Side-chain replacements in a nanobody against a goby yippee-like protein

The starting design is a nanobody (VHH) of 125 residues, modelled with all three CDR loops against a partly helical, partly stranded surface of Protein yippee-like from Gobiidae. The target sequence may represent a single domain.

Target: MDRQWMTFHCEKCNTVLGDGLSVCGEVKSINCIVLLKVTKDIVINDKKETGQKGDLAHCIYSVLSCRCCRSVVGRIIVSSSAQFSNYRSLFLLQKSKINCYLLDSTSLVKATSMSFDVKPLVESMKEMMLKFETIKSRITYVKQELANSTFSSC

Starting design: QVQLQESGGGLVQPGGSLRLSCAASGFDSWINVMGWFRQAPGKEREFVAASWRYIGETNYADSVKGRFTISTDNAKNTVYLQMNSLNSGDTAVYYCAAGVGPPGVRNLEEFMFYWGQGTQVTVSS

Here is the predicted structure of the unmutated complex.
Amino acid sequence: MDRQWMTFHCEKCNTVLGDGLSVCGEVKSINCIVLLKVTKDIVINDKKETGQKGDLAHCIYSVLSCRCCRSVVGRIIVSSSAQFSNYRSLFLLQKSKINCYLLDSTSLVKATSMSFDVKPLVESMKEMMLKFETIKSRITYVKQELANSTFSSC
Amino acid sequence: QVQLQESGGGLVQPGGSLRLSCAASGFDSWINVMGWFRQAPGKEREFVAASWRYIGETNYADSVKGRFTISTDNAKNTVYLQMNSLNSGDTAVYYCAAGVGPPGVRNLEEFMFYWGQGTQVTVSS
Repeated sequence: MDRQWMTFHCEKCNTVLGDGLSVCGEVKSINCIVLLKVTKDIVINDKKETGQKGDLAHCIYSVLSCRCCRSVVGRIIVSSSAQFSNYRSLFLLQKSKINCYLLDSTSLVKATSMSFDVKPLVESMKEMMLKFETIKSRITYVKQELANSTFSSC
Repeated sequence: QVQLQESGGGLVQPGGSLRLSCAASGFDSWINVMGWFRQAPGKEREFVAASWRYIGETNYADSVKGRFTISTDNAKNTVYLQMNSLNSGDTAVYYCAAGVGPPGVRNLEEFMFYWGQGTQVTVSS
């Protein structure tokens, strides 16, 4: 599945939160997709939270919520152990809160049923920098497709 | 295309201060880090300071910690470098850069896609 041809939607209200062109990784231990960029309909909560259990225990992060329905959809890690150090300042979308719209097949699937296994994070980020012109063309196409469908911003 | 324009360089006496500015035009929303690098004559370009947009984190080279402060105006896509207590070792061309990289990366320069033309800072008695 070519993840570059998909959009990410809030599972509760279908608001567009991001796209496959921005995906640079996945963190399976916390069930998150790693994005470089999200849409304006992601709200970053100013209040920092401290993780209480699991792999995020003692990490400090900001919560990401959907602007339209205010559902929590992910986080940005501010401070972490070495395990998550390279993921700080990136958008981590919780797969259980996300549906994927697949442009090629015009179908909607749960993000939890998808795999976003990619190269190590650093390699993925470097590749995206080198593909900048191609990404601009795909973003224009995705914006046009979203304008012609029921998936839109608030 | 993103274009970076530095300003604020000049001649200053040891112990003096300068404030550099870098304005980004055509800013790409993919950019999550802006920063400053410098290159002295006959030396390799080196990291000075960087700021990450969404987490408020800054990082500094050891040689400038406590003397330099990076700050940003995200509404104007502008980054500043306040340089205090300048010494002759700070003489260099200072470059603004912007890119996409995690804060923990060892070689941040590899993640800088856009570069300014540079502004000369000269510290001499």

Numbering is sequential along each chain and follows no antibody scheme. In CDR1, Trp30 lies against target Leu21, Leu36 and neighbouring residues. In CDR2, Tyr54 and Ile55 meet strand residues Phe91 and Val78 of the target, and Glu57 pairs with target Arg88. CDR3 reaches from the target's Arg88 loop to its helical residues Val122, Met125, Lys126 and Met129.

All structures and effects described here come from structure prediction, and binding has not been measured. Each variant is built from and compared with the baseline, the best design up to that point.

The variant p.Pro103Val/p.Gly104Asn is predicted to be advantageous. In CDR3, Val103 keeps the proline's packing on target Arg88 but gives up Ser89, while Asn104 only grazes Arg88. Binder Ile55 gains target Ile76, and binder Pro102 and Glu110 each lose some packing. These contacts do not clearly explain the gain. The pair becomes part of the baseline.

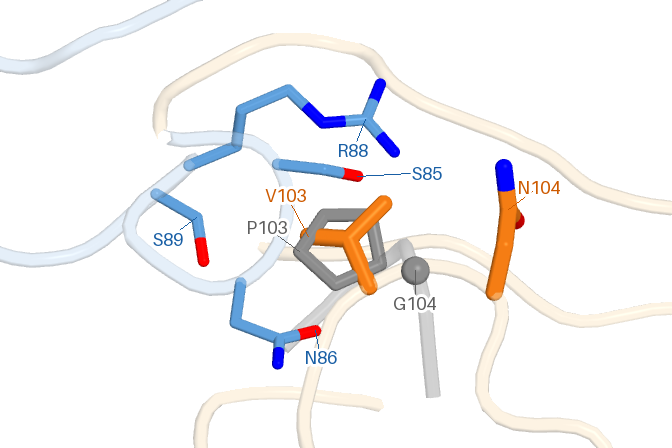
Close-up of p.Pro103Val/p.Gly104Asn near target Ser85, Asn86, Arg88 and Ser89, with old side chains gray, new ones orange and target residues blue. Here and below, any dashes link polar atoms that lie close in one sampled model; the text counts only contacts that most of the models share.

The combination p.Asp28Leu/p.Asn104His/p.Phe111Ile/p.Tyr114Phe is predicted to weaken binding greatly, and no reliable complex emerges. In the baseline, binder Asp28 rests on target Phe132, and Phe111 on target Val122 and Lys126; the other two positions make only glancing contact. Losing the Phe111 ring may matter, but its effect is not isolated.

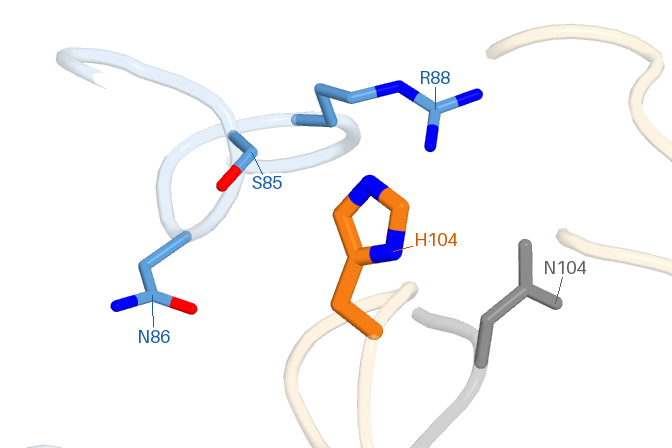
Position 104 in p.Asn104His, beside target Ser85, Asn86 and Arg88.

With p.Ile55Val/p.Val100Asn/p.Val103Pro/p.Phe113Gly, the nanobody is a far poorer predicted binder, with no dependable placement. The replacements shorten the side chain on target Ile76 and Val78, put an amide where valine met target Leu36 and Met125, restore the proline by target Arg88 and remove the ring on target Met129. A cumulative loss of hydrophobic packing is a plausible cause.

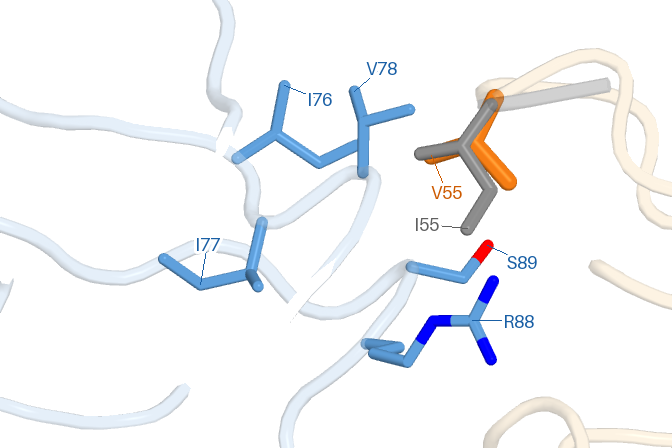
The p.Ile55Val replacement with target Ile76, Val78, Arg88 and Ser89.

The CDR2 pair p.Arg53Tyr/p.Ile55Val is predicted to be severely damaging. Binder Arg53 only brushes target Ser89, whereas Ile55 sits among target Ile76, Val78, Arg88 and Ser89. Valine may underfill that site, or tyrosine may disturb the loop; the binding mode is too uncertain to tell.

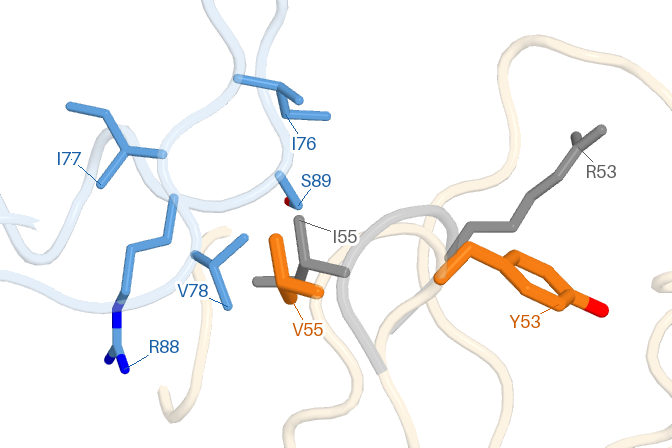
Both replacements of p.Arg53Tyr/p.Ile55Val, shown with target Ile76, Val78, Arg88 and Ser89.

On its own, p.Val103Ser is predicted to weaken binding sharply, leaving no credible docked structure. Binder Val103 packs against target Arg88, as the original proline did. Arginine offers a hydrocarbon stem as well as a charge, and a small polar serine probably covers it less well than either nonpolar residue.

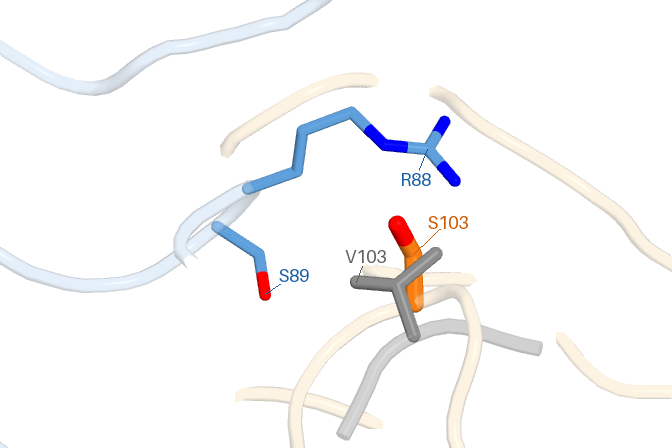
The p.Val103Ser replacement next to target Arg88 and Ser89.

The CDR3 variant p.Pro102Glu/p.Phe111Tyr is a much poorer predicted binder and cannot be placed with confidence. Glutamate substitutes a flexible, charged residue for the rigid ring on target Met125, and tyrosine adds a hydroxyl to the ring on target Val122 and Lys126. Either could bring unwelcome polarity to this helix face.

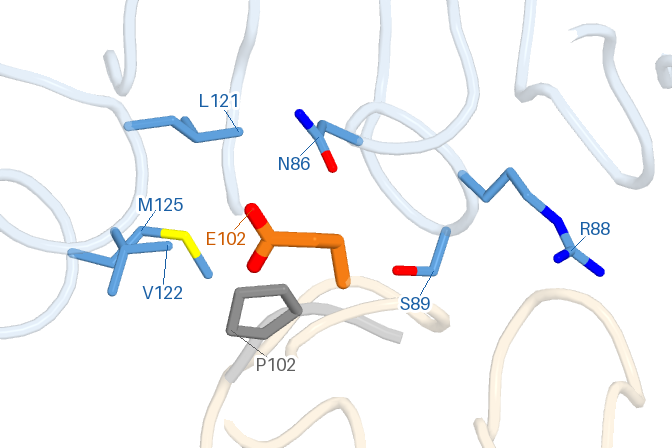
Position 102 in p.Pro102Glu, with target Asn86, Val122 and Met125.

The single replacement p.Val100Ile is predicted to strengthen binding. This CDR3 residue retains target Leu36 and exchanges Met125 for Met129 and Phe132, suggesting that the extra carbon reaches further into the hydrophobic patch. Binder Asn32 also gains packing on target Leu36, Phe113 gains target Glu133, and Glu110 forms a backbone hydrogen bond with target Lys126. Ile100 is carried forward.

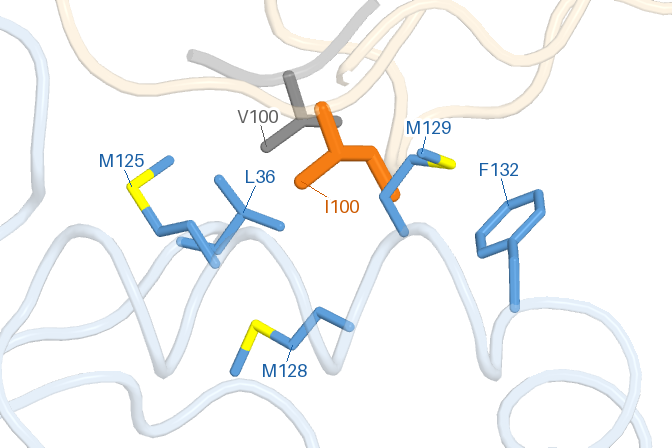
The p.Val100Ile replacement among target Leu36, Met125, Met129 and Phe132.

The variant p.Asn32Arg/p.Phe113Leu is a better predicted binder. In CDR1, Arg32 leaves the asparagine's contact with target Leu36, hydrogen-bonds to target Ser89 and the Arg88 backbone, and packs on Ser89 and Leu90. In CDR3, Leu113 keeps target Met129 and Phe132 but not Glu133. Binder Asp28 and Ile100 lose target Phe132, and Trp30 loses target Leu21. The new hydrogen bonds may offset those losses, though neither replacement is tested alone. Both enter the baseline.

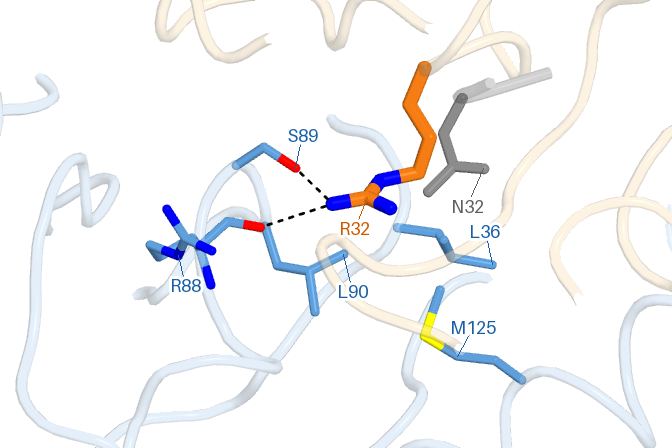
Position 32 in p.Asn32Arg, with target Leu36, Arg88, Ser89 and Leu90.

The set p.Asp28Thr/p.Arg32Asn/p.Trp52Tyr/p.Glu57Gln is predicted to be advantageous. Binder Thr28 gives up a salt bridge to target Lys136 and has no persistent contact, while Asn32 returns to target Leu36. Tyr52, like the tryptophan, only skims target Ser89, and Gln57 turns the salt bridge with target Arg88 into a hydrogen bond. Binder Phe111 loses target Met125, but Phe27 now packs on target Phe132, Lys136 and Ile139, which may outweigh the lost polar interactions. All four replacements are retained.

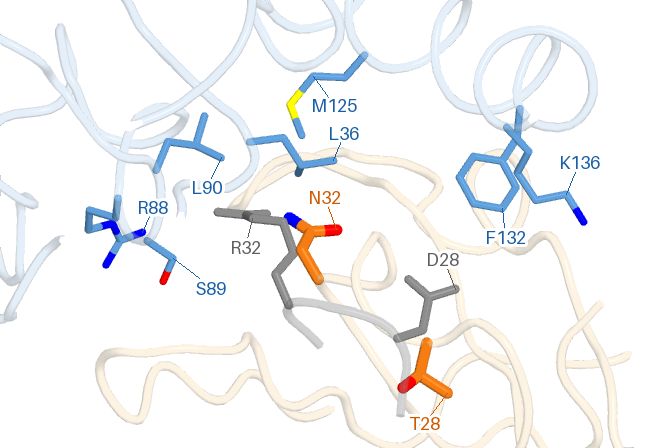
The p.Asp28Thr and p.Arg32Asn replacements with target Leu36, Arg88, Ser89, Phe132 and Lys136.

The variant p.Ile55Thr/p.Val103Ile/p.Phe111Leu/p.Tyr114Phe is predicted to be highly damaging, and its position on the target is unresolved. Threonine brings a hydroxyl to the site by target Ile76 and Val78, and leucine removes the ring on target Val122 and Lys126. Isoleucine enlarges a residue that packs on target Arg88 and makes a backbone hydrogen bond with Asn86. Binder Tyr114 is peripheral, so the other three are likelier causes.

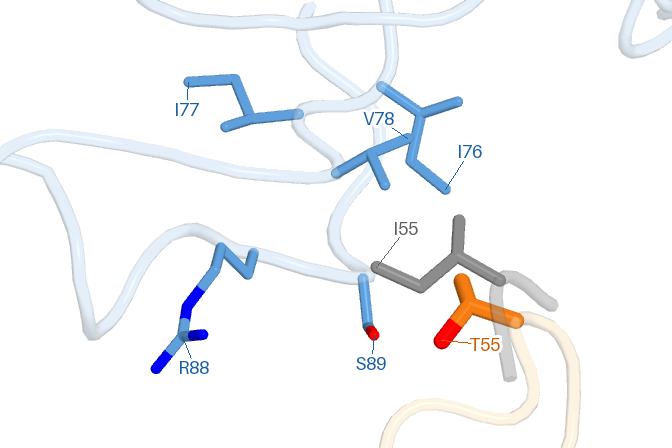
The p.Ile55Thr replacement overlaid on the baseline pose, with target Ile76, Val78, Arg88 and Ser89.

Predicted binding weakens greatly with p.Ser29Tyr/p.Ile100Val/p.Phe111Trp/p.Leu113Tyr, which yields no trustworthy complex. Larger aromatics are placed near target Lys37, at Val122 and Lys126, and at Met129 and Phe132, while position 100 reverts to the less favored valine. Crowding may contribute, since earlier baselines accommodate valine.

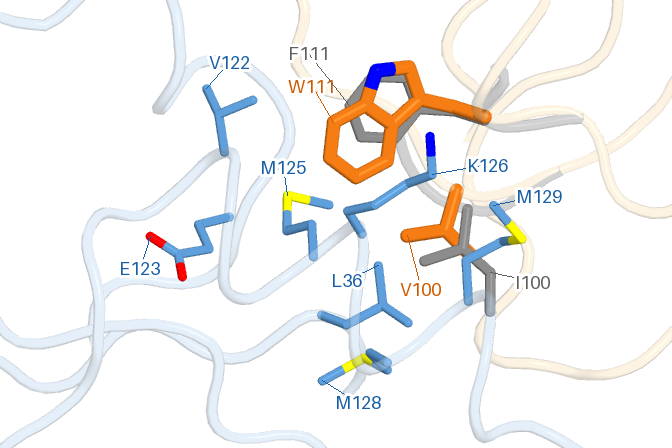
The p.Ile100Val and p.Phe111Trp replacements overlaid on the baseline pose, with target Leu36, Val122, Lys126 and Met129.

The variant p.Ile100Ala/p.Asn104Gly is a far poorer predicted binder. Binder Ala100 keeps target Leu36 and Met129 but no longer reaches Met128 or Phe132. In this baseline, Asn104 packs on and hydrogen-bonds to target Ser85 and makes a backbone hydrogen bond with Asn86; glycine holds none of these. Binder Phe27 loses target Ile139 and Val105 loses target Val122, although Pro102 gains target Asn86. Trimming both side chains appears to loosen the interface.

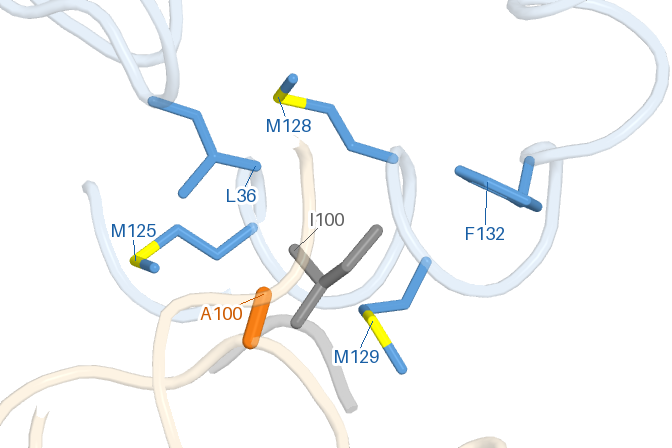
The p.Ile100Ala replacement with target Leu36, Met128, Met129 and Phe132.

The pair p.Tyr52Val/p.Gly101Phe is predicted to weaken binding. The nanobody docks differently, with Val52 on target Leu36 instead of near Ser89. Binder Gly101 lay lightly against target Met125, whereas Phe101 makes only slight contact with target Cys24, Leu36 and Val118. The ring may lack room in the previous arrangement.

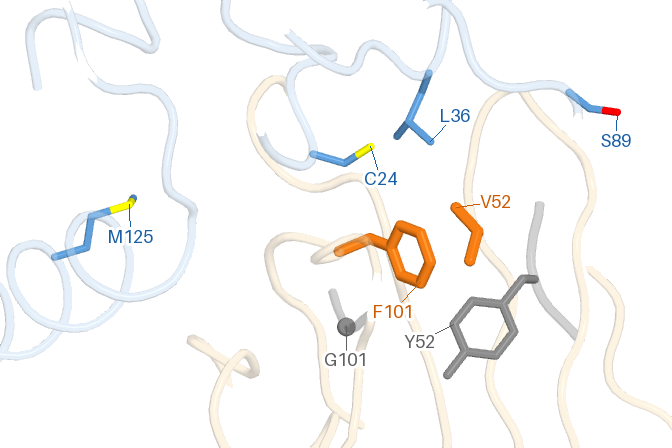
The two sites of p.Tyr52Val/p.Gly101Phe, with target Cys24, Leu36, Ser89 and Met125.

In CDR2, p.Tyr52Leu/p.Tyr54Phe is predicted to be very damaging, with no well-defined binding mode. Binder Tyr52 has little direct contact, while Tyr54 packs on target Ile44, Ile76 and Phe91. Phenylalanine preserves that ring, so the contacts do not readily explain so large an effect.

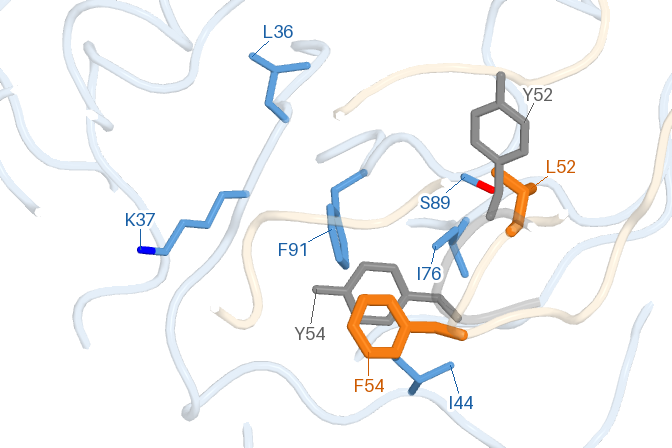
The p.Tyr52Leu/p.Tyr54Phe pair near target Ile44, Ile76, Ser89 and Phe91.

The variant p.Tyr54Asp/p.Leu113Ile is a much poorer predicted binder and lacks a reliable orientation. Aspartate brings a short, charged side chain to target Ile44, Ile76 and Phe91, where shedding water is probably costly. Isoleucine also moves the branch point of the side chain on target Met129 and Phe132.

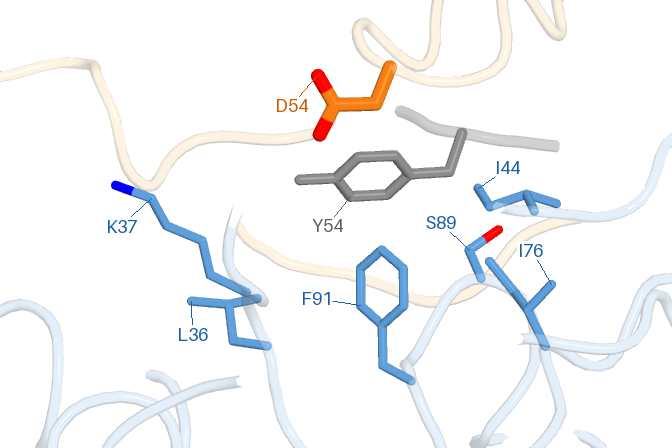
The p.Tyr54Asp replacement with target Ile44, Ile76 and Phe91.

For p.Ile55Leu/p.Pro102Ser, the prediction is greatly weakened binding, without a settled complex. Leucine keeps the size of isoleucine but presents a different shape to target Ile76 and Val78. Serine removes the proline ring from target Val122 and Met125 and may make CDR3 more flexible. Their contributions cannot be separated.

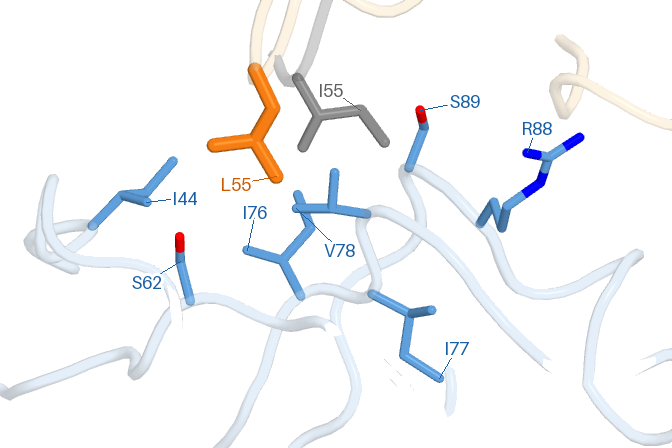
The p.Ile55Leu replacement beside target Ile76, Val78, Arg88 and Ser89.

The combination p.Ser29Arg/p.Tyr54Glu/p.Pro102Lys/p.Tyr114His is predicted to be severely damaging, and docking is uncertain. Arginine adds positive charge near target Lys37, and histidine alters a marginal contact with target Phe132 and Glu133. Glutamate and lysine put charges at the hydrophobic sites around target Phe91 and Met125, respectively, a likely mismatch.

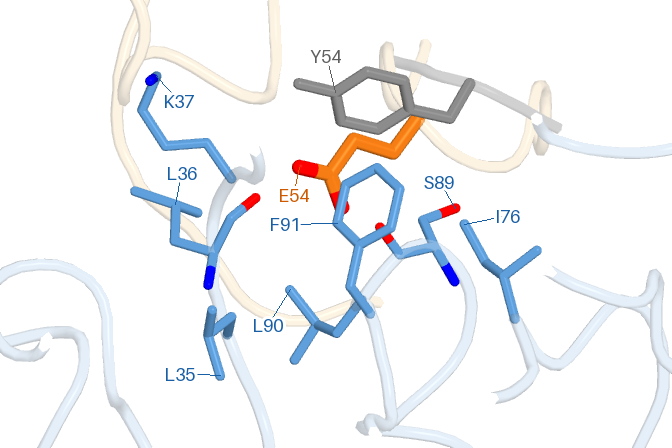
The p.Tyr54Glu replacement overlaid on the baseline pose, with target Leu36, Lys37, Ile76 and Phe91.

The variant p.Tyr54Phe/p.Ile55Val/p.Asn104Leu/p.Glu110Arg is a far poorer predicted binder, with no convincing placement. Both CDR2 residues facing the target strands are trimmed, and leucine cannot supply the side-chain hydrogen bond to target Ser85. Arginine replaces the salt bridge to target Lys126 with a like charge that may repel it.

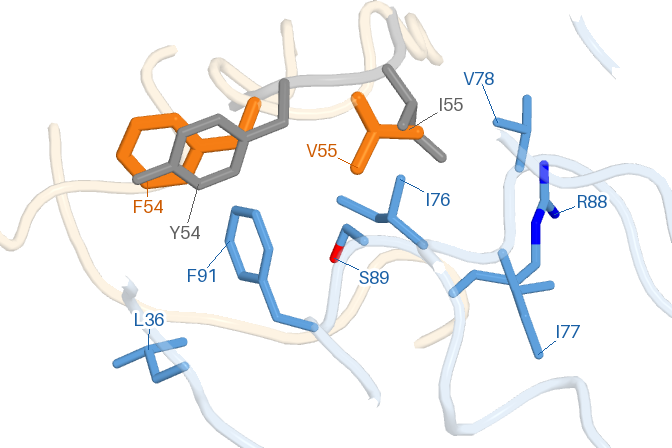
The p.Tyr54Phe and p.Ile55Val replacements with target Ile76, Val78, Arg88 and Phe91.

The best design overall is therefore the baseline established by p.Asp28Thr/p.Arg32Asn/p.Trp52Tyr/p.Glu57Gln. It has a confidently modelled interface and is a far better predicted binder than the starting design, from which it differs by p.Asp28Thr/p.Trp52Tyr/p.Glu57Gln/p.Val100Ile/p.Pro103Val/p.Gly104Asn/p.Phe113Leu.

Final design: QVQLQESGGGLVQPGGSLRLSCAASGFTSWINVMGWFRQAPGKEREFVAASYRYIGQTNYADSVKGRFTISTDNAKNTVYLQMNSLNSGDTAVYYCAAGIGPVNVRNLEEFMLYWGQGTQVTVSS

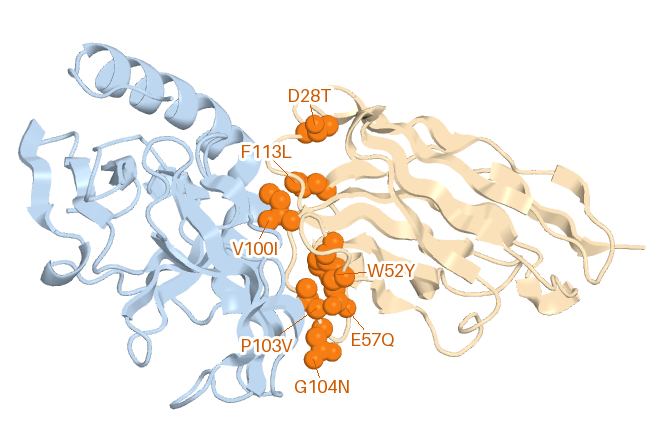
The whole final complex, with the target pale blue, the binder pale orange and side chains that differ from the start as orange spheres.

Against this target, the predictions favor close hydrophobic packing. Binder Phe27, Trp30, Ile100 and Leu113 cover the patch formed by target Leu36 and the helix face from Met128 to Ile139, while Pro102, Val105 and Phe111 cover the region of target Val122 and Met125. On the target strands, the favored residues are aromatic Tyr54 against Ile44, Ile76 and Phe91, and branched Ile55 against Ile76 and Val78. Polar groups suit specific partners: binder Asn104 with target Ser85, Gln57 with target Arg88, and Glu110 with target Lys126.

The clearest preferences, each from a single replacement, are isoleucine over valine at binder position 100 and valine over serine at 103. Evidence from combined replacements is less specific, but argues against charges at 54 or 102, a positive charge at 110, bulk at 101 and small side chains at 100. Every variant that alters Tyr54, Ile55, Pro102 or Phe111 is predicted to be strongly damaging, so the predictions favor keeping these residues and avoiding even conservative replacements there.